Design review of a minibinder against a DUF4192 family protein

The binder covered a surface of a DUF4192 family protein where helices and loops, bearing both nonpolar and charged side chains, bordered an alanine-rich strand. The starting design, 68 residues long, met it with two helices, two strands and nearby loops. All structures and binding outcomes here were computational predictions, and none was measured.

Target sequence: MSFQDLPPTWTDHPLSDPCLATDVVDLLVSLGDRHRGTFTVVLCDQDTRYRAALAVDLPSEFEHQGRSLAAGDLCTSALTPIMPAVRTAPGTTMLLALGRPGPPTLPALDTEWATAATRTCQAAQVPLLGFYVATPQHIYEPLRPAVAAA

Starting binder: MLRYRGIFYKKIEEGSPFYEVIAIFKKSPDEEIILGIFLEKDDAEQYKRDMIEDHGDYLKSIEINEVR

Backbone model:
């Protein structure tokens, strides 16, 4: 599945559909963003249709080493300042993507990010449509159980 | 430390321009899609370069539009 599979009018389709959401993440989160480390926030309406995207530049590996930093705390820090503005637009929903380098999966790190995102959205009463990790080779949902390899 | 790229988070200051990255894809040549809105021109230019590198074969056009 890739961005090339998006229908021509994909902005009219619900991003609660994980196949569509994966393709949208593939489009919006550039390979450059994934190599640099970027947290992308996609804002959707109450019917879960795309409205806007913004990105948060994540600290470099060097700056990370100079700070006591947990992945979950970084996620919470990135989301907390935007929630008041999101709440001024009733019905807004979120699709989230962690763009990172490294292996296709890092279960402990990726799950910590996704768990922090879920908690932060729940506390702000903003529905989370899904949390994705986008690496240069692979896009997946850390909290979605793998049933079988296709 | 955390740097945000996008105007939904920040209120646009009076008199400051912002920059839209607008794409038209070959599959839907009559539809403009705003892929991102940036406060800094350099961010928009980098994102445009990224989109061309990643998706250039599928783009009919991609432009940056300065808006006041």
């Amino acid at each position: 599945m890739s961005f090339q599979d998006l229908p021509p009018t994909w902005t009219d389709h619900p991003l609660s559909d994980p196949c569509l959401a994966t393709d949208v993440v593939d489009l919006l989160v550039s390979l450059g963003d994934r190599h640099r480390g970027t947290f992308t926030v996609v804002l959707c309406d109450q019917d879960t249709r795309y409205r806007a995207a913004l990105a948060v530049d994540l600290p470099s590996e060097f700056e990370h080493q100079g700070r006591s930093l947990a992945a979950g705390d970084l996620c919470t820090s990135a989301l907390t300042p935007i929630m008041p503005a999101v709440r001024t637009a009733p019905g807004t929903t979120m699709l989230l993507a962690l763009g990172r380098p490294g292996p296709p999966t890092l279960p402990a790190l990726d799950t910590e990010w996704a768990t922090a995102a879920t908690r932060t959205c729940q506390a702000a009463q903003v529905p989370l449509l899904g949390f994705y990790v986008a690496t240069p080779q692979h896009i997946y949902e850390p909290l979605r159980p793998a049933v079988a390899a296709a | 430390m955390l740097r945000y790229r996008g105007i939904f988070y920040k209120k646009i200051e009076e008199g400051s321009p912002f920059y839209e990255v607008i794409a038209i894809f070959k599959k839907s040549p009559d539809e403009e899609i705003i892929l991102g809105i940036f406060l800094e021109k350099d961010d928009a230019e980098q994102y445009k370069r990224d989109m061309i590198e990643d998706h250039g074969d599928y783009l009919k056009s991609i432009e940056i539009n300065e808006v006041r």

Each trial edited the working design, meaning the best binder up to that point.

Trial 1. Ser28Ala and Gln46Arg made the design more likely to bind, by the model, and both were kept. Binder Ala28 lay against target Pro8 as serine had, perhaps suiting that nonpolar ring better. In the second helix, Arg46 packed against target Arg36 despite their like charges, where glutamine had only grazed it. Neither edit was tested alone.

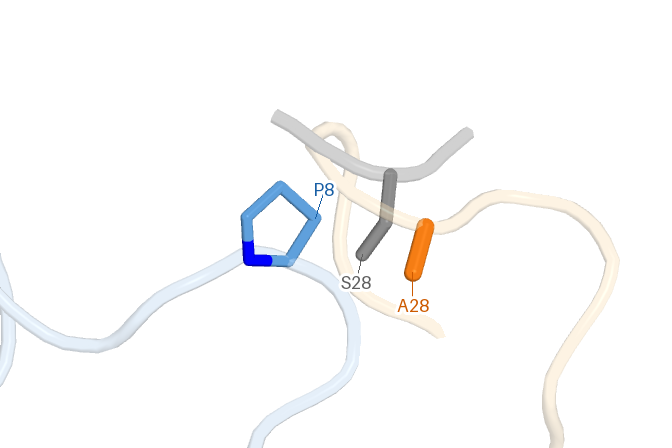
Ser28Ala beside target Pro8, with the old side chain gray, the new one orange and the target blue. Dashes in these pictures mark polar contacts in a single prediction; only those that persist from model to model count as bonds in the text.

Trial 2. With Phe25Leu and Glu31Asn, predicted binding became less likely, and the pair was dropped. In the first strand, Phe25 had rested on target Leu27, a contact the smaller leucine lost. Loop position 31 stayed marginal with either side chain, so the missing nonpolar contact seemed the likelier cause.

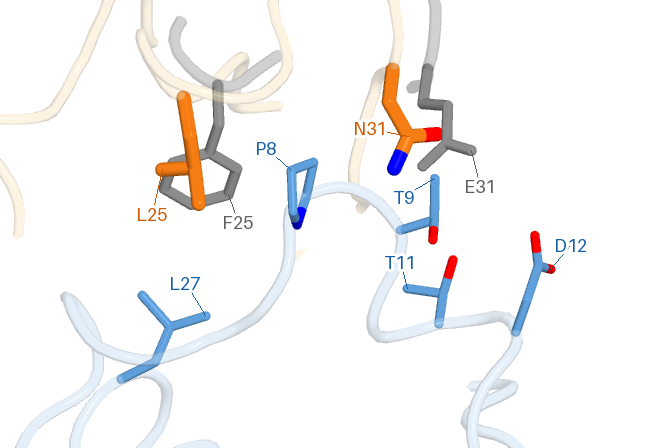
Glu31Asn and Phe25Leu with target Pro8, Thr9, Thr11, Asp12 and Leu27.

Trial 3. Lys27Leu and Asp50Arg left the design far less likely to bind, by the model, which could not place it reliably. Binder Lys27 had hydrogen-bonded to the backbone of target Gln4, while Asp50 had bonded to target Ser30 and formed a salt bridge with target Arg36. Reversing that charge may have turned attraction into repulsion.

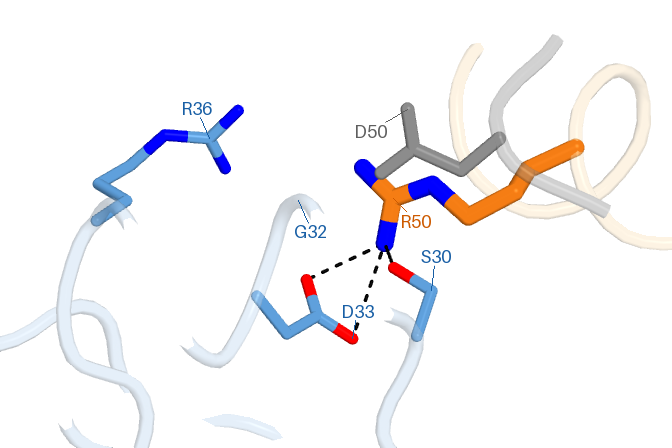
Asp50Arg with target Ser30, Gly32, Asp33 and Arg36.

Trial 4. The model rated Ile37Phe with Met51Trp much less likely to bind and found no dependable arrangement. Binder Ile37 had paired backbone to backbone with target Ala53, and Met51 had lain against target Ser30. Either aromatic replacement may have been too bulky for such close quarters.

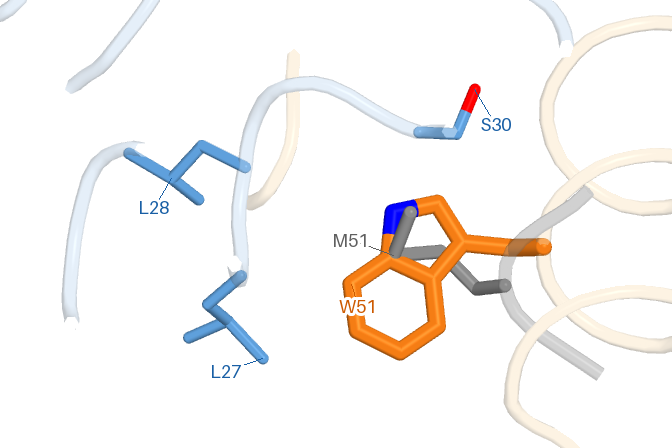
Met51Trp with target Leu27, Leu28 and Ser30.

Trial 5. Gly36Gln alone raised the modelled likelihood of binding and joined the working design. Glycine, in the second strand, had scarcely reached target Ala53. Glutamine packed against it and hydrogen-bonded to the backbone of target Leu28, apparently filling a gap while satisfying a polar group. Binder Leu35 also gained a backbone hydrogen bond to target Tyr50, and binder Tyr9 a contact with target Ala85.

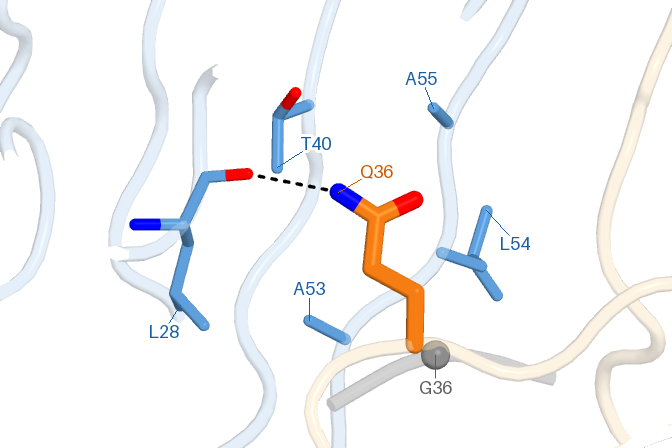
Gly36Gln with target Leu28, Thr40 and Ala53 to Ala55.

Trial 6. Met1His, Tyr4Leu, Tyr9Ala and Glu31Arg gave a design more likely to bind, by the model, and all were carried forward. Where glutamate had made little contact, Arg31 lay on target Thr9, hydrogen-bonded to Thr11 and formed a salt bridge with Asp12. The binder shifted: position 4 traded target Val56, Ser77, Ala78, Pro81 and Ile82 for Ala52, binder Leu2 lost packing, and binder Ile7 reached target Ala85. His1 and Ala9 held no lasting contacts. The arginine plausibly outweighed these losses, though it was not isolated.

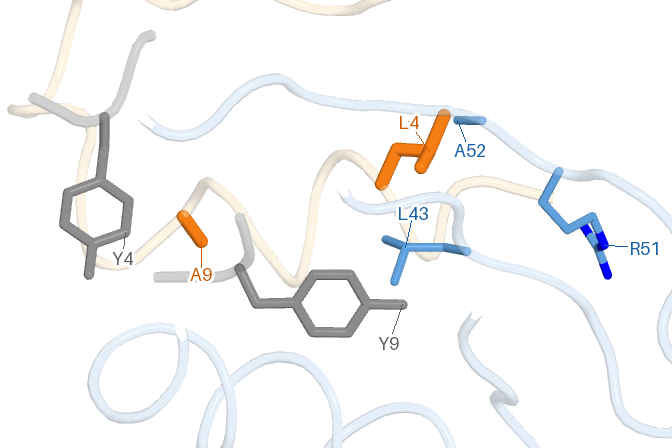
Tyr4Leu and Tyr9Ala with target Leu43, Arg51 and Ala52, the old binder overlaid on the new pose.

Trial 7. After Lys27Gly, Arg31Gln, Asp50Ala and Tyr58Trp, binding was predicted to be far less likely, and no trustworthy complex emerged. The edits removed the charges that had paired with target Asp12 and Arg36, and enlarged the ring lying on target Phe3 and Gln4. Losing both salt bridges was one plausible cause.

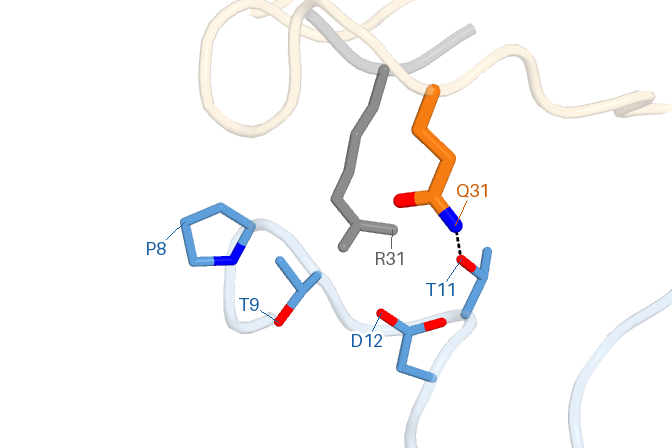
Arg31Gln with target Pro8, Thr9, Thr11 and Asp12.

Trial 8. A variant with Arg3Asp, Ala28Tyr, Asp54Tyr and Tyr58Phe was much less likely to bind, by the model. Position 3 let go of target Arg51 and Ala89, while Tyr28 added contact with target Trp10. Tyr54 hydrogen-bonded to target Asp26 instead of the Leu31 backbone, and Phe58, lacking a hydroxyl, lost the bond to target Gln4. Disturbed polar contacts along the second helix may have contributed.

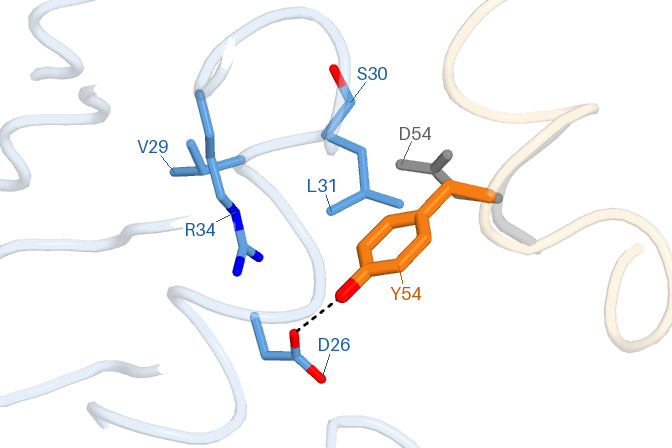
Asp54Tyr with target Asp26, Ser30, Leu31 and Arg34.

Trial 9. Arg31Ser, Leu35Ile, Gln36Tyr and Asp54Thr sharply lowered the predicted chance of binding and left the placement uncertain. The original residues had bonded to target Thr11 and Asp12, Tyr50, Leu28 and Leu31, respectively. Tyrosine may have overfilled the space that suited glutamine, but too much changed to single out a cause.

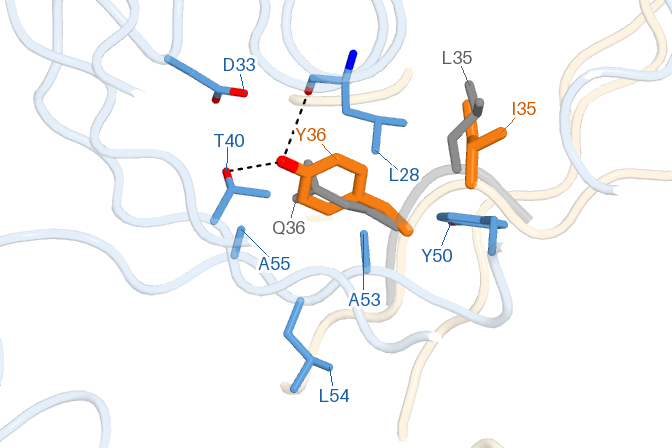
Gln36Tyr and Leu35Ile with target Leu28, Asp33, Tyr50 and Ala53.

Trial 10. Arg46Gln with Asp54Met was less likely to bind, by the model. Gln46 only brushed target Arg36, where arginine had packed. Met54 lay against target Ser30 and Leu31 but gave up aspartate's hydrogen bond to the Leu31 backbone. Either loss could have accounted for the decline.

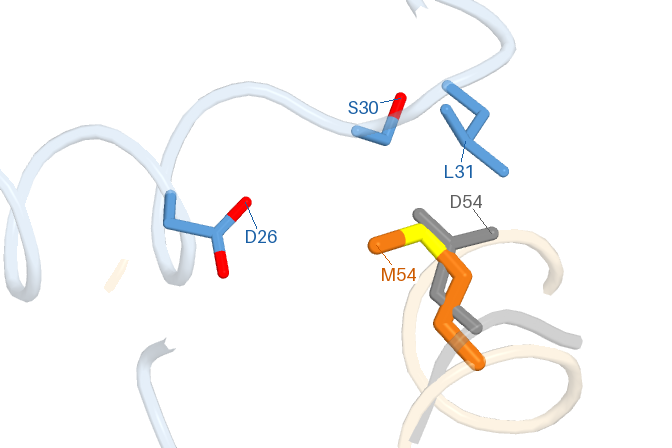
Asp54Met with target Asp26, Ser30 and Leu31.

Trial 11. Ile34Met left predicted binding about as likely as before and was not adopted. This strand position kept its backbone hydrogen bond to target Tyr50, which presumably depended little on the side chain. Methionine added packing on target Ala52, while binder His55 lost its bond to target Leu27 and binder Arg3 its packing on target Arg51.

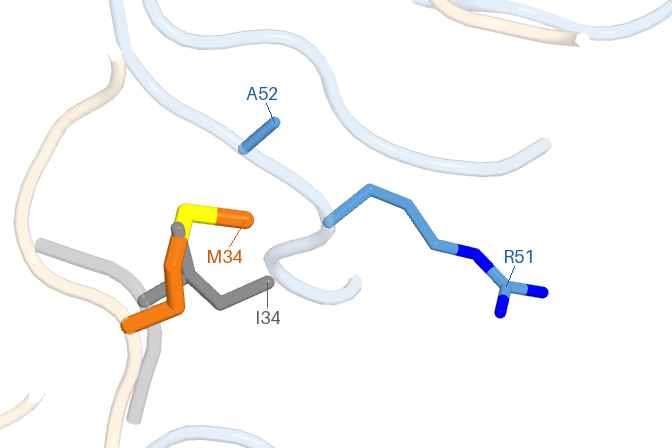
Ile34Met with target Arg51 and Ala52.

Trial 12. With Ile7Asn, Lys10Glu, Arg31Pro and Arg46Glu, the model found binding far less likely. The binder moved, polar Asn7 abandoned the nonpolar patch of target Leu43, Ala85 and Val86, and Pro31 lost target Thr9, Thr11 and Asp12. Position 10 had no stable contact either way. Glu46 gained a salt bridge with target Arg36, evidently too little to compensate.

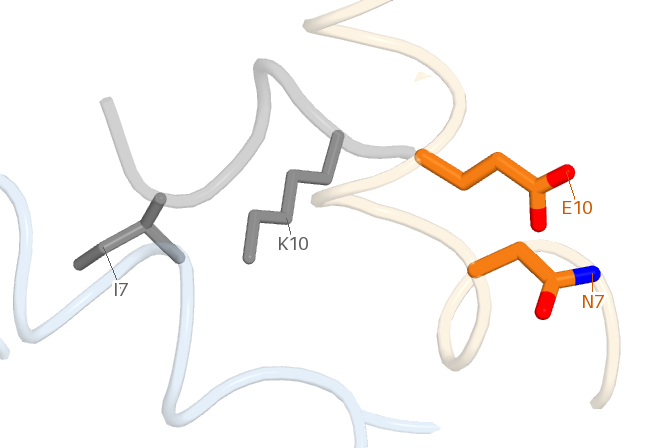
Ile7Asn and Lys10Glu, the old binder overlaid on the new pose, with no target residue near enough to draw.

Trial 13. Ala28Leu, Ile33Val, Arg46Lys and His55Arg made no clear difference to the modelled likelihood of binding, so the working design stood. Binder Leu28 and Val33 kept the earlier packing and added target Thr9 and Tyr50, respectively, while Lys46 behaved like arginine. Arg55 added a bond to the backbone of target Asp26 but approached the positive target Arg34, so gains and costs may have cancelled.

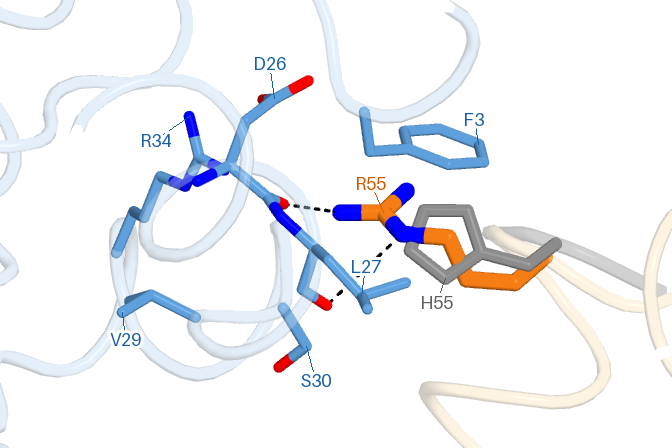
His55Arg with target Phe3, Asp26, Leu27 and Arg34.

Trial 14. Arg3Thr with Ala28Ser was about equally likely to bind, by the model, and was not kept. Thr3 gave up packing on target Arg51 and Ala89 but also removed a like-charge pairing, possibly an even trade. Serine at 28 met target Pro8 just as alanine had.

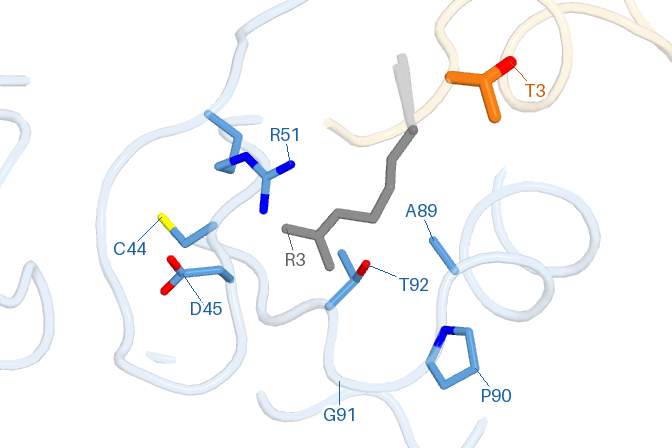
Arg3Thr with target Asp45, Arg51, Ala89 and Pro90.

Trial 15. Leu4Phe, Phe25Trp, Tyr47Phe and Asp50Leu made binding much less likely in the model. In a shifted complex, Phe47 lacked tyrosine's hydrogen bond to the backbone of target Leu28, and Leu50 touched target Gly32 instead of bonding to Ser30 and Arg36. Phe4 moved from target Ala52 to Arg51, Trp25 added target Phe3, and binder Arg46 paired with target Asp57. These new contacts apparently could not replace the lost bonds.

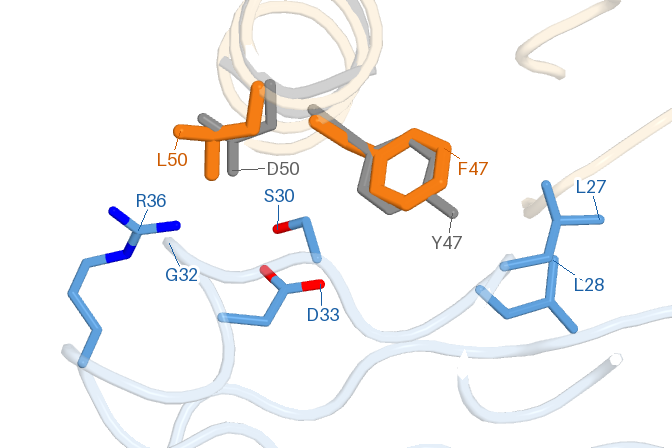
Asp50Leu and Tyr47Phe with target Leu28, Ser30, Gly32, Asp33 and Arg36.

Trial 16. Arg31Lys, Arg46Glu, Asp54Pro and His55Ile produced a design far less likely to bind, by the model, with no reliable position on the target. Binder Asp54 and His55 had hydrogen-bonded to the backbones of target Leu31 and Leu27. Neither replacement side chain could do so, and proline may also have distorted the second helix.

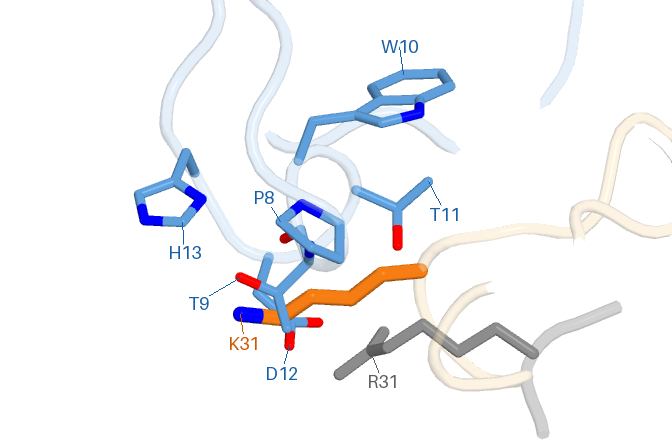
Arg31Lys with target Pro8 through His13, the variant overlaid on the earlier pose.

Trial 17. Under His1Gln and Asp54Met, the predicted likelihood of binding fell. Gln1 merely skimmed target Arg51 and Ala89, and Met54 again exchanged the hydrogen bond to target Leu31 for extra packing. Two declines sharing Asp54Met pointed toward that edit, although binder Arg3 also lost its packing on target Arg51 both times.

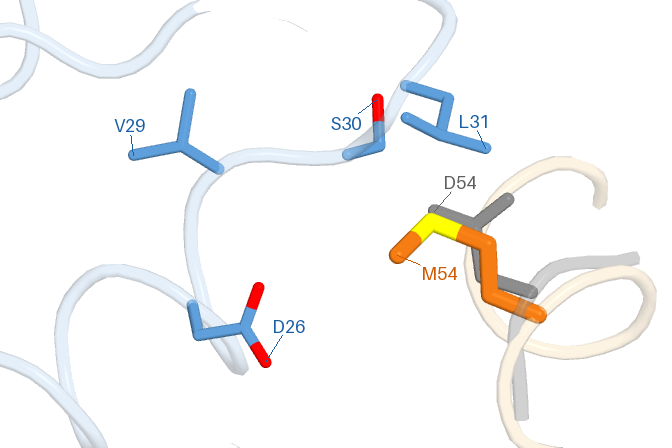
Asp54Met with target Asp26, Val29, Ser30 and Leu31.

Trial 18. The model judged Leu4Trp, Ala28Met, Ile33Glu and Asp50Asn together far less likely to bind and could not settle on a complex. Larger side chains replaced those facing target Ala52 and Pro8, a charge replaced the isoleucine lying on target Trp10, and neutral asparagine could not form the salt bridge with target Arg36. Any of these may have mattered.

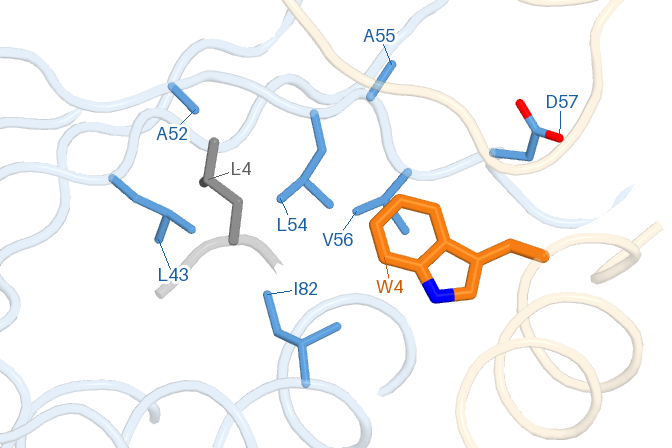
Leu4Trp with target Leu43, Ala52, Leu54 and Ile82, the variant overlaid on the earlier pose.

Trial 19. Leu4Ala and Phe8Ser left the design about as likely to bind, by the model, and were not retained. These first-helix positions lost their packing on target Ala52 and Leu54, and binder Arg31 lost its bond to target Thr11. Binder Leu2 regained target Val56, Leu74 and Ser77, which may have compensated.

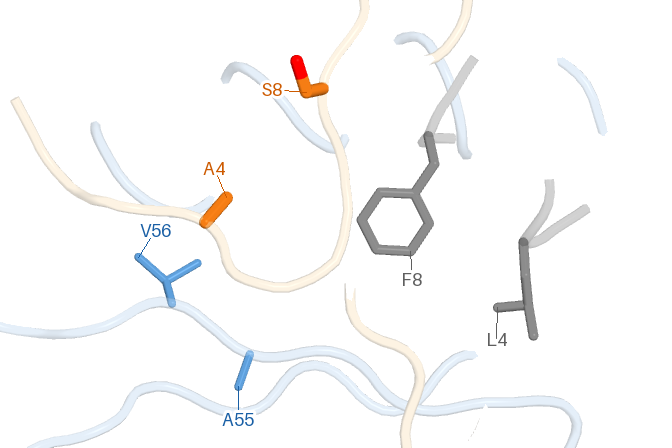
Leu4Ala and Phe8Ser with target Ala55 and Val56, the old binder overlaid on the new pose.

The best design came from trial 6 and carried Met1His, Tyr4Leu, Tyr9Ala, Ser28Ala, Glu31Arg, Gly36Gln and Gln46Arg. By the model, it was far more likely to bind than the start, and its interface was predicted with confidence.

Final binder: HLRLRGIFAKKIEEGSPFYEVIAIFKKAPDREIILQIFLEKDDAERYKRDMIEDHGDYLKSIEINEVR

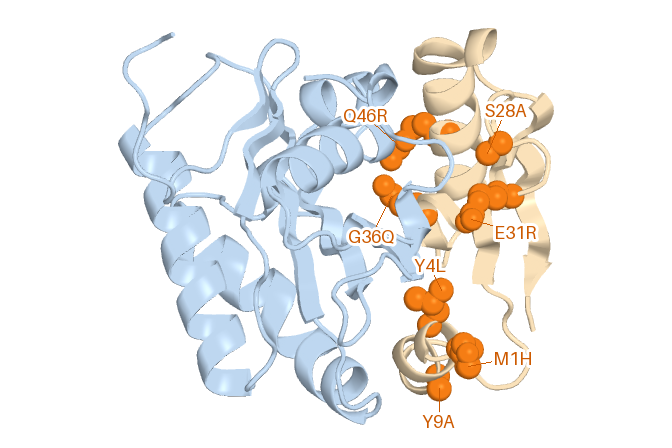
The final complex, with the target pale blue, the binder pale orange and side chains changed from the start as orange spheres.

The predictions favored a binder strand, positions 34 to 37, held by backbone hydrogen bonds to target Tyr50 and Ala53, with Gln36 reaching the backbone of target Leu28. That glutamine was the only improvement traced to a single edit. Along the second helix, they favored hydrogen-bonding side chains: Tyr47 for target Leu28, Asp50 for target Ser30 and Arg36, Asp54 for target Leu31, and Tyr58 for target Gln4. Arg31 appeared to suit target Asp12, while nonpolar Ile7, Phe25 and Ile33 covered target Val86, Leu27 and Trp10, respectively. Apart from Gln36, these preferences were inferred from combined edits.

Binder positions 3, 4, 8, 28, 34 and 55 tolerated some substitutions. The changes to avoid, on these predictions, were replacing Asp50 or Asp54, which accompanied a decline every time, and, less certainly, putting aromatic bulk at 36, 37 or 51, proline in the second helix, or polar side chains at 7 and 33.